The target is the probable cyclic pyranopterin monophosphate synthase (MoaC) of Pyrobaculum aerophilum. Its site is a lysine-rich surface of helices, strands and loops, and the binder is a nanobody.

Target sequence: MIVDISKKPDVFRYARASANADVKKCNTAVAAKAATVASRYLPFLHPLPLSATAWCKDGKFYVEGIAHWQTGVEMDVLFGVLVGLLGSGAVKIENLRVEIKQKQTTPPIIENVNTSEAPITREGDLVASAYGRMKVVNLDIVKNPVEKGHPIYAAQTAAALNAKRLCELLGGPCPSVQHFKIEIITSDSVEVRTFIKARDITPAPEALFSAGVALLTIWDMIKKYEKDENGQYPYTYISELHLD

Starting nanobody: EVQLVESGGGLVQPGGSLTLSCAASGFTFSEYDLAWYRQAPGKKRELVAAIYSGGSTLYMDSVKGRFTISRDNAKNSVYLQMNSLRAEDTAVYYCARDSPWDEYFDYWGQGTLVTVSS

Numbering runs sequentially along each chain, with no antibody scheme. All structures and effects on binding here are a prediction model's estimates, presumably reasonable but not measured.

At the start, binder D33 and D98 form salt bridges with target K224, while binder L47, L58 and F105 pack against target Y225. In CDR3, D102 and E103 pair with further target lysines. Each step alters the template, the best design so far.

## Step 1: S99N, W101Y

Both changes are in CDR3. S99 only grazes target K8, while W101 rests on target P9, V11 and K103 and makes a backbone hydrogen bond with R13. The variant scores about level with the template and is not kept. N99 brushes target K103, and Y101 retains all the tryptophan's partners except V11, so a smaller ring may suffice.

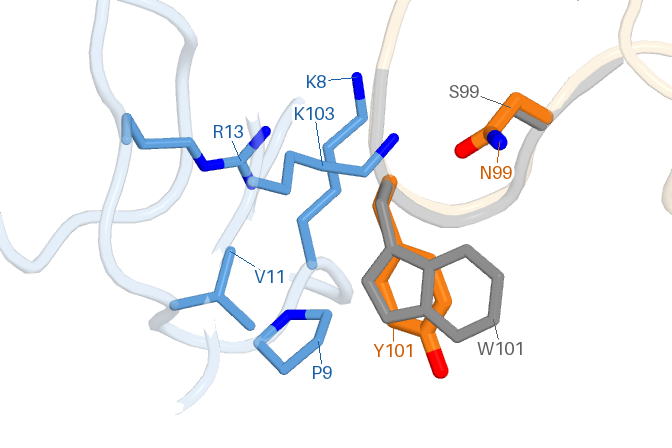
W101Y and S99N near target K8, P9, V11, R13 and K103, with old side chains gray, new ones orange and target residues blue. Each close-up shows one of several predicted models, with close polar atoms joined by dashes; only those that persist from model to model count as bonds in the text.

## Step 2: S56Y, W101Y

W101Y, beside target P9 and V11, now comes with a change at CDR2 S56, which has no stable target contact. The pair outperforms the template in silico, and both changes carry forward. Y56 lies against target V146 and E147 and hydrogen-bonds to the P145 backbone. Binder A50 and Y52 also gain packing against target Y225. Y101 behaves as before, so the new loop contacts are the likelier explanation, although S56Y is not tested alone.

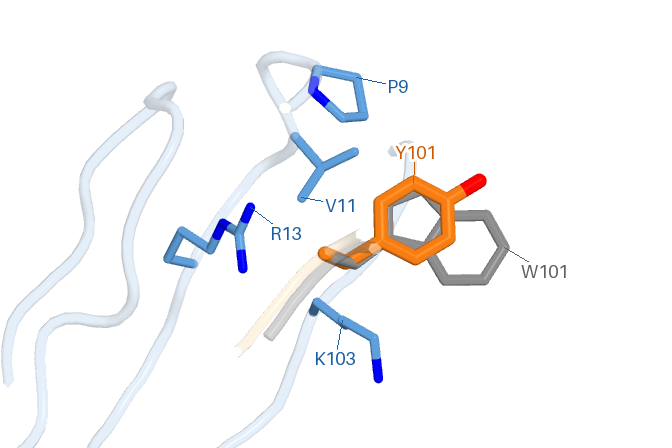
W101Y beside target P9, V11, R13 and K103.

## Step 3: P100Q

CDR3 P100 lightly brushes target K8 and P9. Glutamine in its place is computed to be unfavorable. Q100 finds no lasting partner, and among several shifts elsewhere, binder E31 loses a salt bridge to target K7. Proline restricts the backbone, so its value may lie in shaping CDR3.

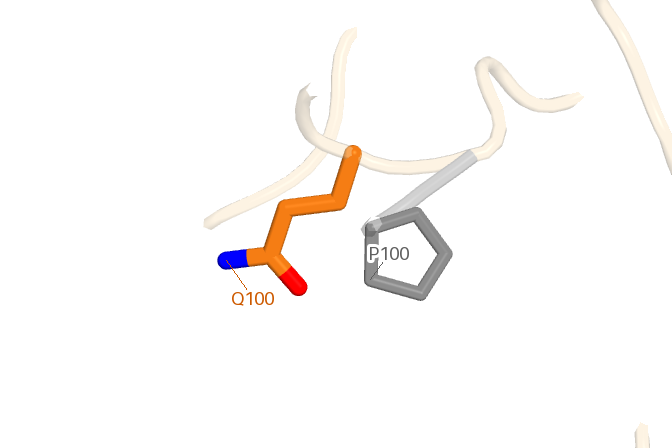
P100Q, with no target residue near enough to draw.

## Step 4: A50G, M60A, Y107S

Three side chains shrink. CDR2 A50 touches target Y225, framework M60 lies against target N138, D140 and I141, and CDR3 Y107 has no regular partner. The result is computed to be roughly neutral, and the template stays. G50 and S107 make no stable contact, and A60 just reaches target D140. The lost packing seems dispensable, unless the changes offset one another.

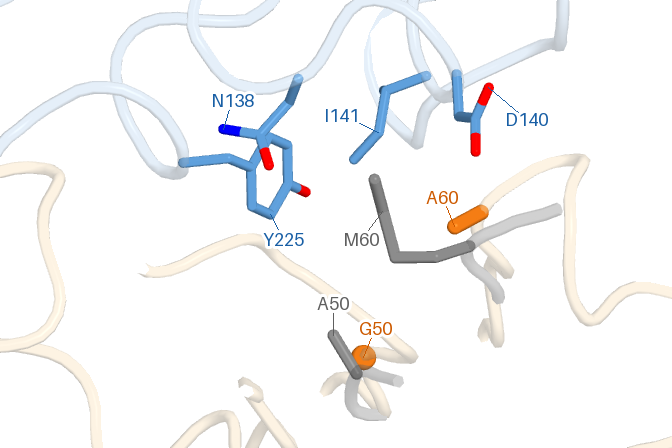
M60A and A50G with target N138, D140, I141 and Y225.

## Step 5: G54S

G54 in CDR2 makes no consistent contact with the target. The serine variant scores slightly above the template and replaces it. S54 hydrogen-bonds to target E147, whose carboxylate is a natural acceptor for a hydroxyl. That bond plausibly explains the small gain, though a few contacts drop out elsewhere, including the like-charge approach of binder D102 to target E74.

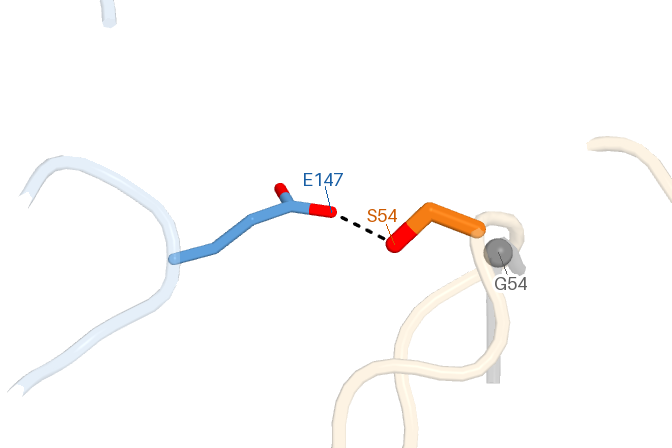
G54S beside target E147.

## Step 6: A50G, S54G, Y56S

These changes trim CDR2, where A50 meets target Y225, S54 bonds to target E147, and Y56 covers the target's P145–E147 loop. The variant underperforms the template in silico. None of the three replacements holds a target contact. Since A50G was tolerated within step 4, losing the loop contacts is the more probable cause.

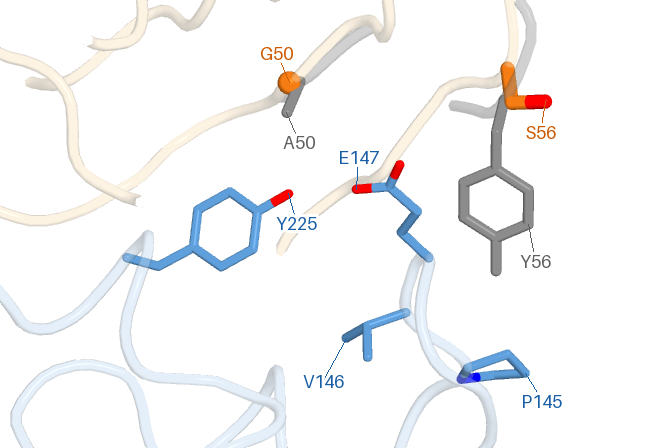
Y56S and A50G with target P145, V146, E147 and Y225.

## Step 7: S54G, Y56H

S54 and Y56, which both contact the target loop around E147, become glycine and histidine. This design scores below the template. Neither new residue engages the target steadily. Histidine may be too short to reach the backbone as tyrosine does, but its effect cannot be separated from the loss of serine.

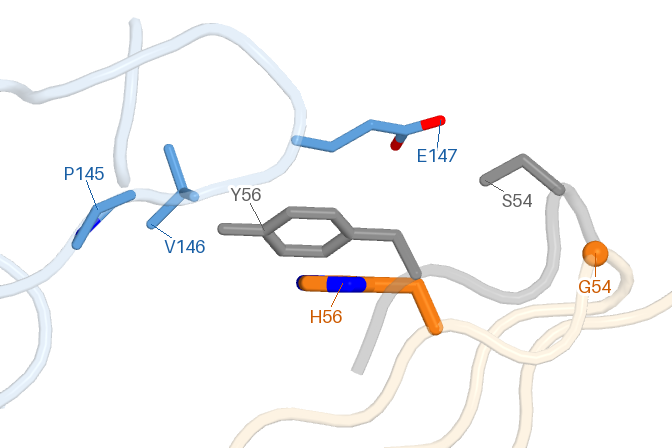
Y56H and S54G near target P145, V146 and E147.

## Step 8: P100E, D102Y, E103A

In this template's CDR3, P100 skims target K8, D102 forms a salt bridge with target R13, and E103 pairs with target K148 and K223. The triple change is computed to be unfavorable. E100 has no stable partner, Y102 rests on target V3, and A103 keeps only the backbone hydrogen bond to target K227. The missing salt bridges are a likely cost on so basic a surface, and removing the proline may add to it.

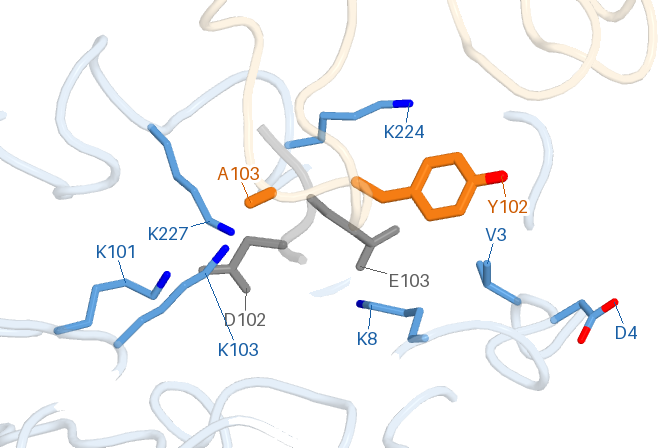
E103A and D102Y among target residues including V3, K101, K224 and K227.

## Step 9: Y32H

Y32 sits in CDR1 with no persistent target contact. The histidine variant outperforms the template in silico and takes its place. H32 has no steady partner either, so its own contacts do not explain the gain. The effect may be indirect: neighboring D33 now packs against target K224, and binder Y56 adds a hydrogen bond to the target V146 backbone.

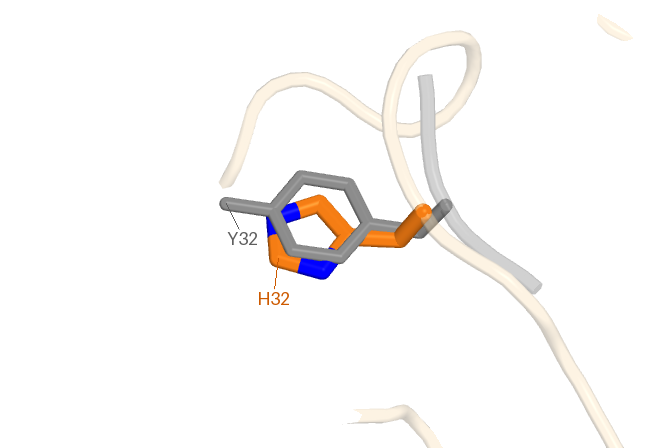
Y32H, with no target residue within drawing range.

## Step 10: S54G, Y56W, Y107S

S54 bonds to target E147, Y56 bonds to the backbone of target P145 and V146, and Y107 has no stable partner. Changed together, they give a design that scores below the template. W56 lies along target P145, V146 and E147 without hydrogen bonds, while G54 and S107 are unengaged. Lost hydrogen bonding may be responsible, but this step cannot say at which position.

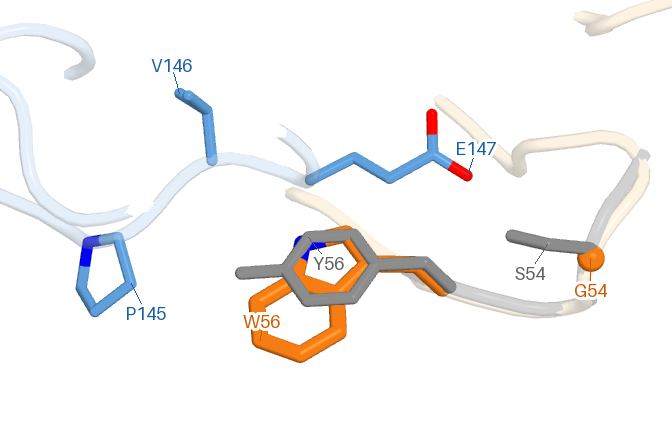
Y56W and S54G with target P145, V146 and E147.

## Step 11: Y56W, Y107S

The loop-contacting Y56 and the unengaged Y107 change again, now with S54 in place. This variant performs about the same as the template in silico and is not adopted. W56 again covers target P145 to E147, and its broader ring may make up for the missing hydrogen bonds. Only position 54 differs from step 10, which points to S54G as the liability there.

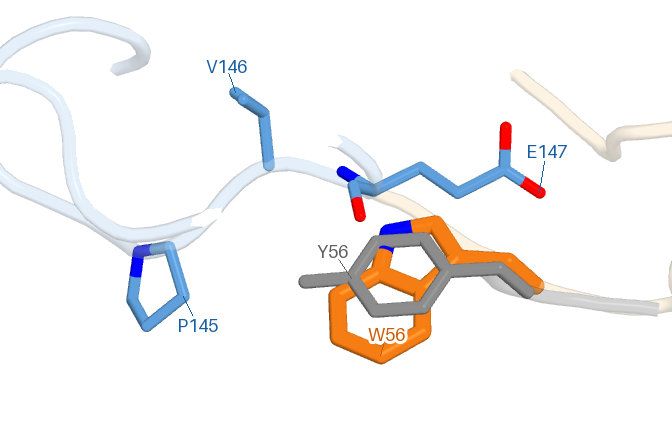
Y56W against target P145, V146 and E147.

## Step 12: S54G

S54, the hydrogen-bond partner of target E147, reverts to glycine on its own. The reversion is computed to be unfavorable. That bond disappears, as does the one from binder Y56 to the target V146 backbone. Serine probably contributes directly and may also help seat the nearby tyrosine.

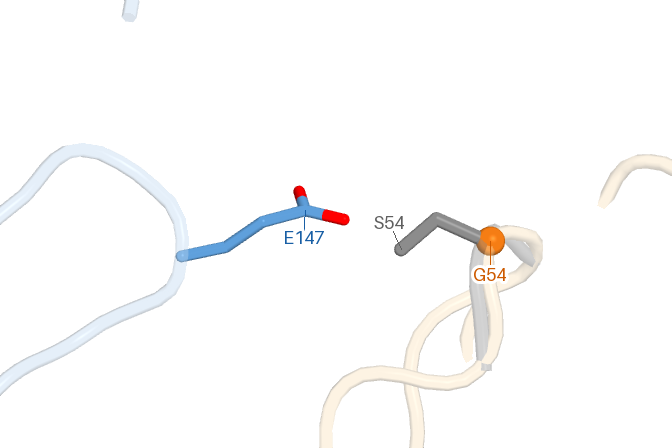
S54G next to target E147.

## Step 13: F105V

CDR3 F105 presses against target K224 and Y225. With valine there, the design underperforms the template in silico. V105 reaches only Y225. Binder D33 and Y52 also stop packing against target K224, and Y52 loses its hydrogen bond to target Y225. The phenyl ring appears to fill space along the lysine's aliphatic stem and support the contacts around it.

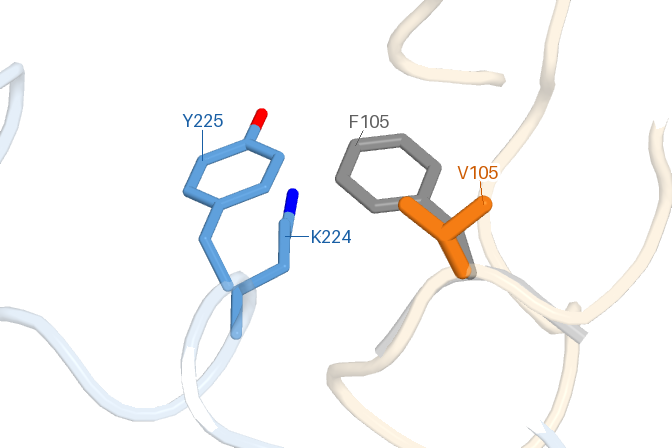
F105V with target K224 and Y225.

## Step 14: P100F, Y101I, F105R

In CDR3, P100 grazes target K8 and P9, Y101 contacts target P9, V11 and R13, and F105 sits against target K224 and Y225. The variant scores far below the template. It cannot be placed reliably on the target, so there are no new contacts to interpret. Steps 3 and 13 suggest that losing P100 and F105 both hurt, and arginine may be repelled by target K224. The share of Y101I is unknown.

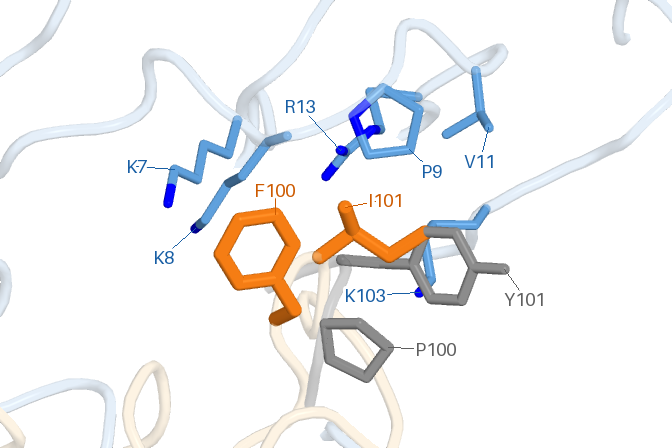
Y101I and P100F with target K7, K8, P9, V11, R13 and K103.

## The resulting design

The best design is the template from step 9. It carries Y32H, G54S, S56Y and W101Y, and scores far above the starting nanobody, with a confidently predicted interface.

Final nanobody: EVQLVESGGGLVQPGGSLTLSCAASGFTFSEHDLAWYRQAPGKKRELVAAIYSSGYTLYMDSVKGRFTISRDNAKNSVYLQMNSLRAEDTAVYYCARDSPYDEYFDYWGQGTLVTVSS

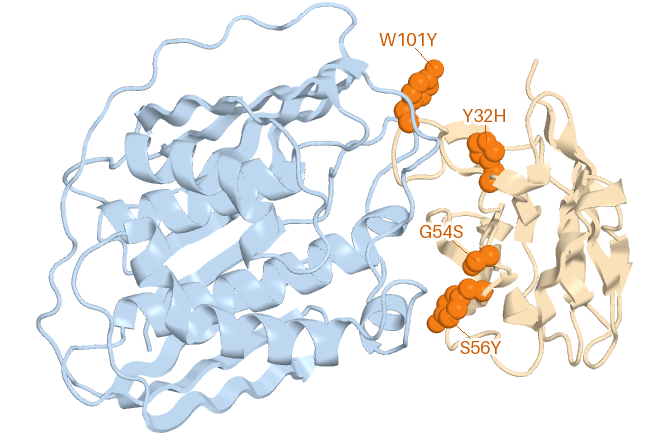
The final complex, with the target pale blue, the binder pale orange and side chains that differ from the start as orange spheres.

## What the predictions favor

The modelled interface centers on target K224 and Y225. Binder D33 and D98 pair with the lysine, L47 and L58 pack against the tyrosine, and Y52 and F105 touch both. Of these binder positions only 105 is varied, and the predictions favor its aromatic ring over valine.

At the target's P145–E147 loop, they favor a small hydrogen-bond donor, serine, at binder position 54 and a large aromatic at 56, where tyrosine and tryptophan appear comparable. In CDR3 they favor proline at 100, accept tyrosine or tryptophan at 101, and seem to prefer acids at 102 and 103, though those are changed only alongside the proline. Histidine is preferred to tyrosine at binder position 32, for unclear reasons.

Binder A50, M60 and Y107 look tolerant of smaller residues. The predictions argue against stripping CDR2 of its loop contacts, replacing P100, removing the CDR3 salt bridges, or shrinking F105, and probably against a positive charge at that position.